# A nanobody against a Knr4/Smi1-like domain-containing protein

The target is a Knr4/Smi1-like domain-containing protein.

Target sequence: MSSNDDQIAQAESRLGVRFPADYRTFLATGGSVSRFVLSADDFLMINAIEELVDVNEAGDIHERFPGGVVIGRDGDREMLTYDFRQEPPALFLLDNSAQDWSAAIHQATLLTTLLEQFPEHGWNWDDQEPATQ

Starting nanobody, numbered sequentially along the chain: QVQLVESGGGMVQPGGSLRLSCAASGFSVSDYWMSWVRRAPGKGPEWVSVIDPEFGIKSYADSVEGRFTISRDNAKNTLYLQMNSLKPEDTALYYCARWSRENKKLVFYWGQGTQVTVSS

Folding the sequences together gives this model.
């Protein structure tokens, strides 16, 4: 746990953000509490803390999605991404080929809310709630 | 046509090892999220391991972390699961899976599975 706390602080520093409390708690448990959530037709994987910086730096995420931090994937082309341009940051789904926030689809304000809803509902694909900006 | 054929299952004593193989055809294993999923008797599917085509990250369920290793051989178009320190709770039908999203819906392509039985 203390190594995870150090990794979390390093990730926040490298990414220039402060993680929301529920996400920080999720990371502090080492991601060992259910990183995978299934629905009847869908899948969600949350990245472990040791993957987080590499995922965000290798994918040019900051350049394409200012304020964005990818924290998970749908097992295909979509990325679960915090939008730190707003306070509190909310979670959006982005296609990995997208070049900006314009096509982002809102999922939840809190990670715990998304995780609780996911088994029954899967991803939200309703694009009537555009991303900020 | 997408096909996945699992092999390498069998009966093994606790503490033993098995190596599962998944021969893929109709697509390249390097282009897709590939995973191992298991279904124990009387239970629903449980994700075991995944490998990310974009970042090459290997991830594992907590129940197998440190004991199982996913890998792929792109030249042979084959996915592997090395299973060490096997326990009775690892007894299951093991499937290789490829995922893709079609019309907003995640679609799984599965093989027929290979049985792993861990008992003394």
């Amino acid at each position: 746990m203390s190594s995870n706390d150090d990794q979390i602080a390093q990730a926040e520093s490298r990414l220039g953000v402060r993680f929301p409390a529920d996400y920080r708690t999720f990371l502090a448990t080492g991601g060992s509490v259910s990183r995978f959530v299934l629905s009847a037709d869908d899948f969600l994987m949350i990245n472990a803390i040791e993957e987080l910086v590499d995922v965000n730096e290798a994918g040019d995420i900051h350049e394409r999605f200012p304020g964005g931090v990818v924290i998970g994937r749908d097992g295909d082309r979509e990325m679960l991404t915090y939008d730190f341009r707003q306070e509190p940051p909310a979670l959006f789904l982005l296609d990995n080929s997208a070049q900006d926030w314009s096509a982002a689809i809102h999922q939840a304000t809190l990670l715990t809310t998304l995780l609780e809803q996911f088994p029954e509902h899967g991803w939200n694909w309703d694009d009537q709630e555009p991303a900020t900006q | 046509q997408v096909q996945l054929v699992e092999s390498g299952g069998g009966m093994v004593q606790p503490g033993g090892s098995l190596r599962l193989s998944c021969a893929a055809s109709g697509f390249s294993v390097s282009d897709y999220w590939m995973s191992w999923v298991r279904r124990a008797p009387g239970k629903g599917p449980e994700w075991v391991s995944v490998i990310d085509p974009e970042f090459g990250i290997k991830s594992y369920a907590d129940s197998v972390e440190g004991r199982f290793t996913i890998s792929r051989d792109n030249a042979k178009n084959t996915l592997y699961l090395q299973m060490n320190s096997l326990k009775p709770e690892d007894t299951a039908l093991y499937y290789c899976a490829r995922w893709s999203r079609e019309n907003k819906k995640l679609v799984f392509y599965w093989g027929q599975g290979t049985q792993v039985t861990v008992s003394s």

All structures and binding outcomes here are computed, not measured.

## CDR contacts around the target's aspartate-rich loops

The first candidate carries W33H and L106Y, and the predicted verdict is strongly detrimental. In the starting nanobody, W33 of CDR1 lies against target M45, R73, G75 and D76 and hydrogen-bonds to the D76 backbone. L106 of CDR3 pairs its backbone with that of target D41 and leans on D42. The mutant cannot be placed reliably on the target, and we cannot tell which mutation does the harm. The start remains the incumbent.

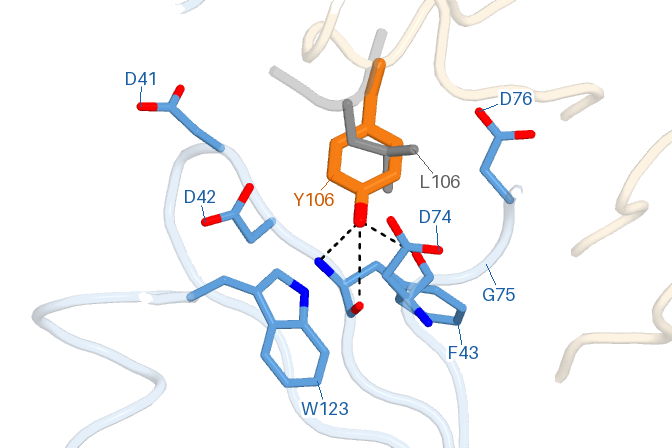
L106Y near target D41, D42 and F43, with the old side chain gray, the new one orange and target residues blue. These views use one predicted model apiece and draw its polar contacts as dashes; the text goes by what most predictions agree on, which may be fewer bonds.

With R101Q on the binder, predicted affinity falls far below the incumbent's. R101, in CDR3, forms salt bridges with target D42 and D74, rests against D76 and W125, and makes a backbone hydrogen bond to D76. The glutamine variant yields no trustworthy complex. Since glutamine is shorter and neutral, the likely problem is that the target's aspartates lose their countercharge.

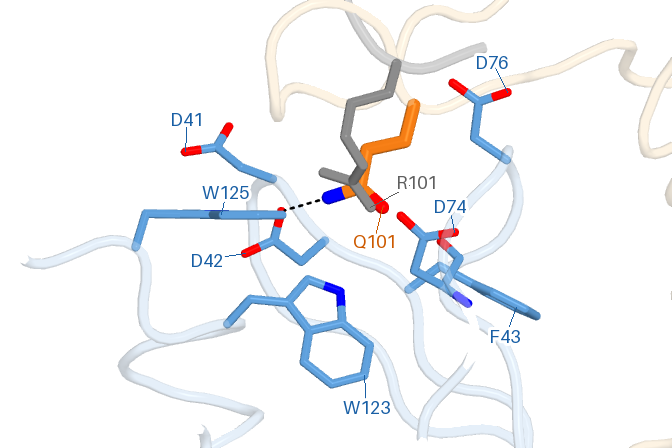
R101Q beside target D42, D74, D76 and W125.

Computed affinity after D52T and L106S is sharply reduced. Threonine cannot keep the salt bridge from D52 in CDR2 to target R73, and serine removes most of the binder side chain lying on target D42. Either loss could matter, but no binding mode emerges clearly enough to inspect.

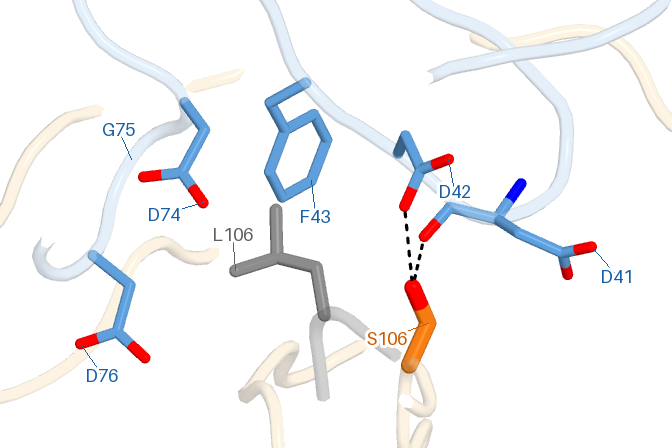
L106S next to target D41, D42 and F43.

## CDR3 over target F43 and D76

Introducing W99L and S100R is predicted to raise binding greatly. Binder W99 sits on target F43 and G75, whereas L99 only grazes G75, and binder W33 now reaches F43. S100 hardly meets target D76, but R100 lies along it and forms a salt bridge, despite the nearby positive charge of target R77. Less crowding and an extra charge pair are both plausible explanations, and this candidate does not separate them. It becomes the incumbent.

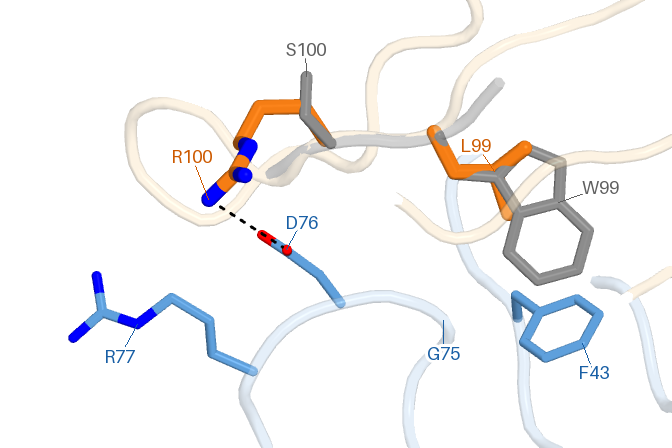
W99L and S100R with target F43, G75, D76 and R77.

If this incumbent is mutated by R100Q and R101Y, it is expected to bind much less strongly. Q100 gives up the salt bridge to target D76, and binder W33 also loses its packing there. Y101 still covers target D42, D74, D76 and W125, and hydrogen-bonds to D42, but both of the arginine's salt bridges are gone. Binder S59 gains contact with target S34 and M45, which evidently does not compensate. I suspect this acidic patch needs charge as well as coverage.

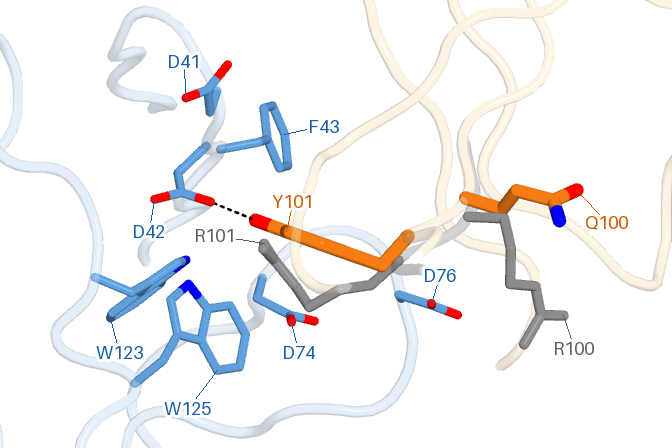
R101Y and R100Q among target D42, D74, D76 and W125.

For R101L alone, the computed verdict is severely detrimental, with no dependable placement on the target. Leucine might suit the ring of target W125, but offers nothing to the carboxylates of D42 and D74. Polar and aliphatic replacements have each now failed on their own, which suggests that the arginine's charge and reach are what count.

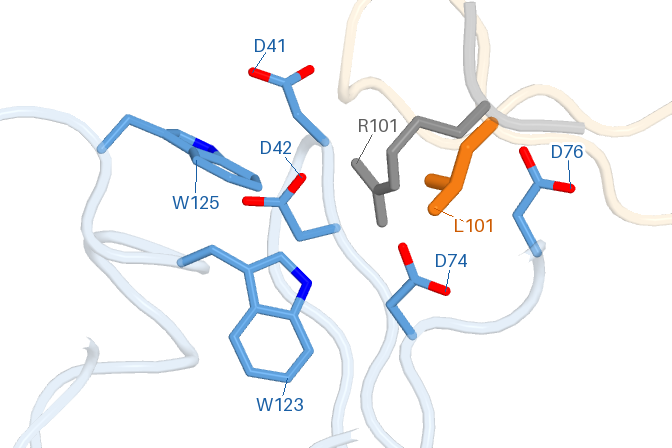
L in place of binder R101 (R101L), near target D42, D74 and W125.

## CDR1 and the periphery of CDR3

With W33F and N103G on the binder, modelled affinity rises above the incumbent's. F33 touches the same target residues as the tryptophan: F43, M45, R73, G75 and D76. Lacking the indole NH, it drops the hydrogen bond to the D76 backbone. Binder D52 also loses its salt bridge to target R73, while binder R101 settles against target D74.

Position 103 in CDR3 has no persistent target contact before or after. A smaller ring may fit better, or glycine may ease the loop's turn, but the contacts do not decide it. Both mutations are carried forward.

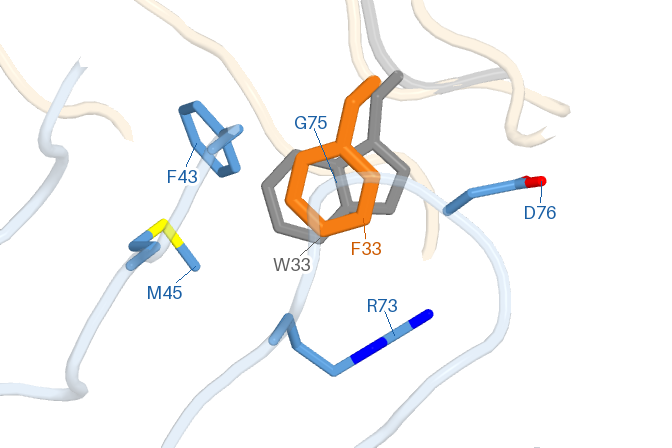
W33F against target F43, M45, R73, G75 and D76.

Predicted affinity after V107E is improved. Neither valine nor glutamate at this CDR3 position holds a contact with the target. The differences appear in CDR2, where I57 and S59 now meet target M45, and S59 hydrogen-bonds to the backbone of target F36. The effect seems indirect, perhaps a small shift in how the nanobody sits, and local contacts do not explain it. E107 joins the incumbent.

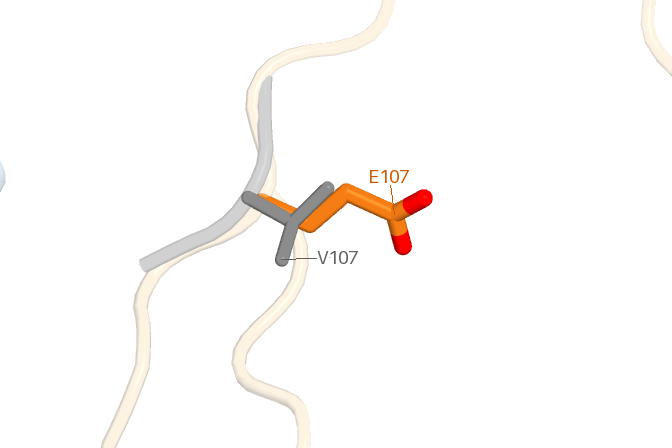
V107E, with no target residue near enough to draw.

## The hydrophobic surface at target F36, F43 and M45

Introducing V50L and L106V is predicted to lower binding drastically. In the incumbent, V50 of CDR2 nestles against target F36 and F43, and L106 lies on target D42 and F43. The mutant has no convincing docked arrangement. Both changes look conservative, but the longer leucine could crowd the rings, and the shorter, β-branched valine could fall short of its partners.

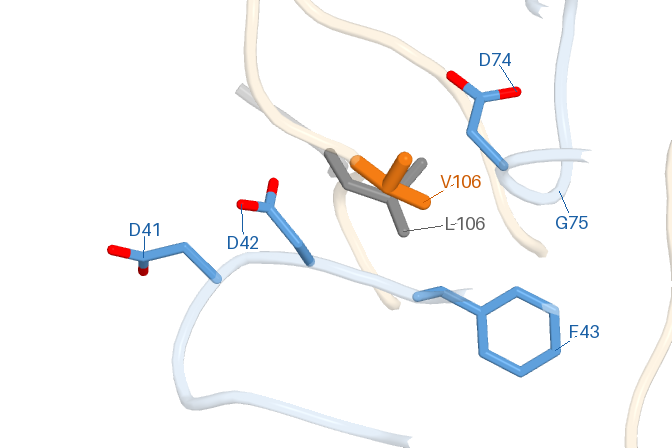
L106V alongside target D42 and F43.

If the binder takes L99H and F108W, both in CDR3, it is expected to bind less strongly. L99 contacts target F43, whereas H99 lies on target G75 and hydrogen-bonds to its backbone. F108 only skims target D41, while W108 reaches F43. Binder R100 also recovers its salt bridge to target D76, which has lapsed in the incumbent.

Against these gains, binder F33 loses target M45, binder W47 loses target L38, and binder V50 loses target F36. My reading is that the lost hydrophobic packing is worth more than the new contacts. The incumbent stays.

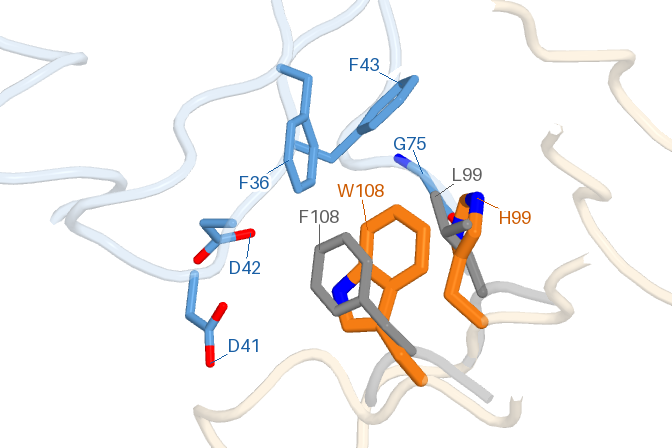
L99H and F108W with target F36, D41, F43 and G75.

For the candidate with F33Y and I57A, the predicted verdict is heavily detrimental. Y33 keeps the phenylalanine's contacts with target M45, R73, G75 and D76. A57, however, scarcely reaches target M45 and E51, which the isoleucine covers. Binder S59 also slips off M45, and framework D62 loses a salt bridge to target R35. The visible damage points toward the shortened side chain at 57, although a cost from the tyrosine hydroxyl cannot be excluded.

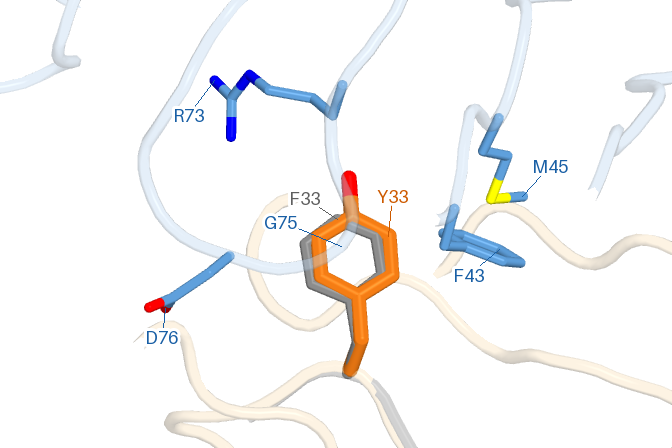
F33Y facing target M45, R73, G75 and D76.

## CDR2 near target R73, and CDR3 near target D42

With Y32S and E54G on the binder, computed affinity drops below the incumbent's. Position 32 in CDR1 makes no lasting target contact as either residue. E54 in CDR2 forms a salt bridge with target R73, and glycine leaves no stable contact in its place. Binder F55 picks up target D54, while binder S59 loses target M45. The missing charge pair is a reasonable suspect, though Y32 could matter to the shape of its own loop.

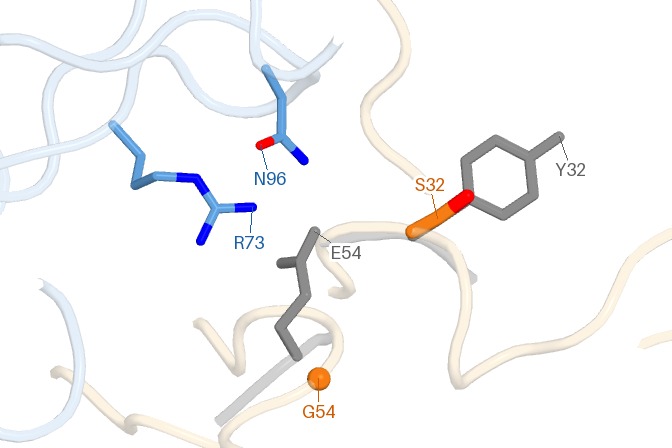
E54G and Y32S, shown with target R73 and N96.

Modelled affinity after E54D and L106F is reduced. Binder D54 preserves the salt bridge to target R73. F106 stays on target F43 but trades the leucine's contact with D42 for one with G75, and binder R101 loses its hydrogen bond to the backbone of target D74. The larger ring may be disturbing how CDR3 sits among the aspartates.

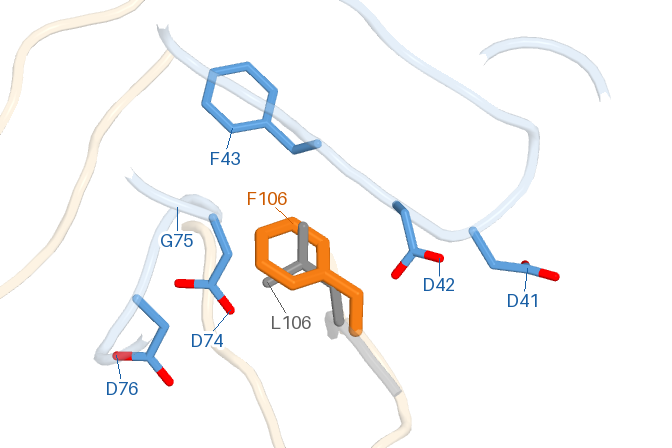
L106F near target D42, F43, D74 and G75.

Introducing E54D alone is predicted to leave binding essentially intact. Aspartate pairs with target R73 as glutamate does, so the position appears to accept either length of acid. This makes L106F the probable cause of the previous candidate's loss. With nothing gained, the incumbent keeps E54.

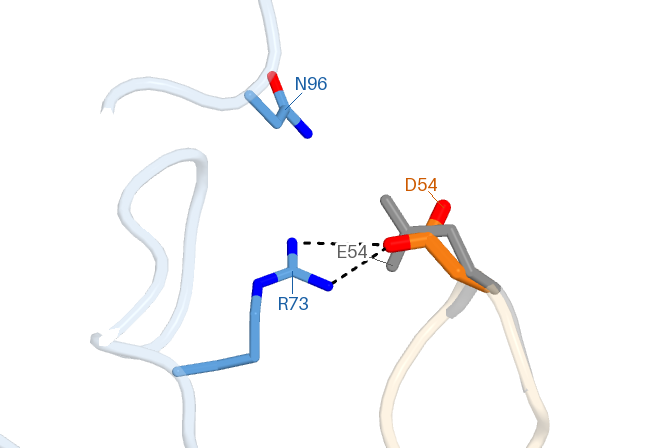
E54D beside target R73 and N96.

If the binder is mutated by E54R and I57L, it is expected to bind far less strongly. R54 cannot pair with target R73 and only brushes target A58, G59 and N96, although binder D52 resumes its bridge to R73. L57 keeps target E51 but loses M45, as does binder S59. The salt bridge from binder D62 to target R35 disappears, along with the hydrogen bond from binder R101 to the target D74 backbone.

Charge reversal and altered branching may both contribute. Both replacements of I57 coincide with poorer packing on target M45, but neither is tested alone.

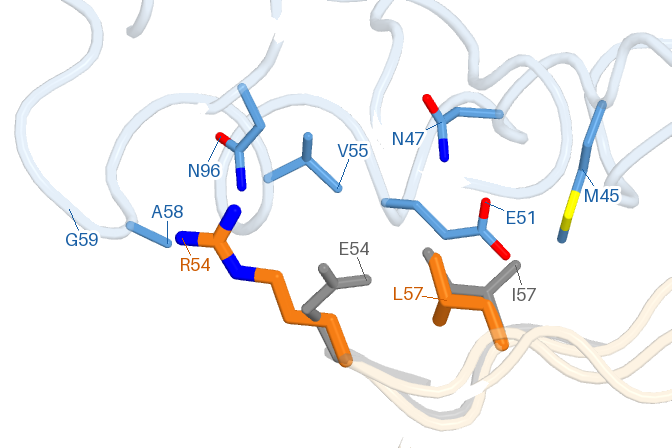
I57L and E54R with target M45, E51, A58, G59 and N96.

## The whole interface

The best design carries W33F, W99L, S100R, N103G and V107E. It is predicted to bind far better than the start, and its interface is modelled with confidence.

Final sequence: QVQLVESGGGMVQPGGSLRLSCAASGFSVSDYFMSWVRRAPGKGPEWVSVIDPEFGIKSYADSVEGRFTISRDNAKNTLYLQMNSLKPEDTALYYCARLRREGKKLEFYWGQGTQVTVSS

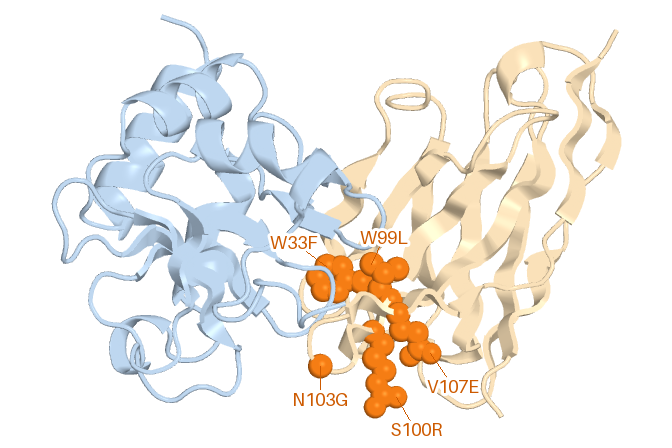
The final complex, with the target pale blue, the binder pale orange and side chains that differ from the start as orange spheres.

The predictions most clearly favor arginine at binder position 101, bridging target D42 and D74 and lying against W125, which binder K104 also touches. They favor an acid of either length at binder 54, facing target R73. Along the target's S34 to F36 stretch, binder S59 hydrogen-bonds to the backbone and binder D62 pairs with R35, though neither is tested by mutation.

Across target F36, L38, F43 and M45, the preferred surface is hydrophobic and closely fitted: binder F33, W47, V50, I57, L99 and L106, with binder F55 covering target V55 and A58 nearby. Glutamate at binder 107 helps without a steady contact, while F33, L99, R100 and G103 are supported only as members of paired mutations.

The predictions argue against neutralizing R101 and, less directly, against removing or reversing the charge at 54 or reshaping I57 and L106. They give no encouragement to adding bulk over target F43, or to gaining polar contacts at the expense of packing on target F36 and M45.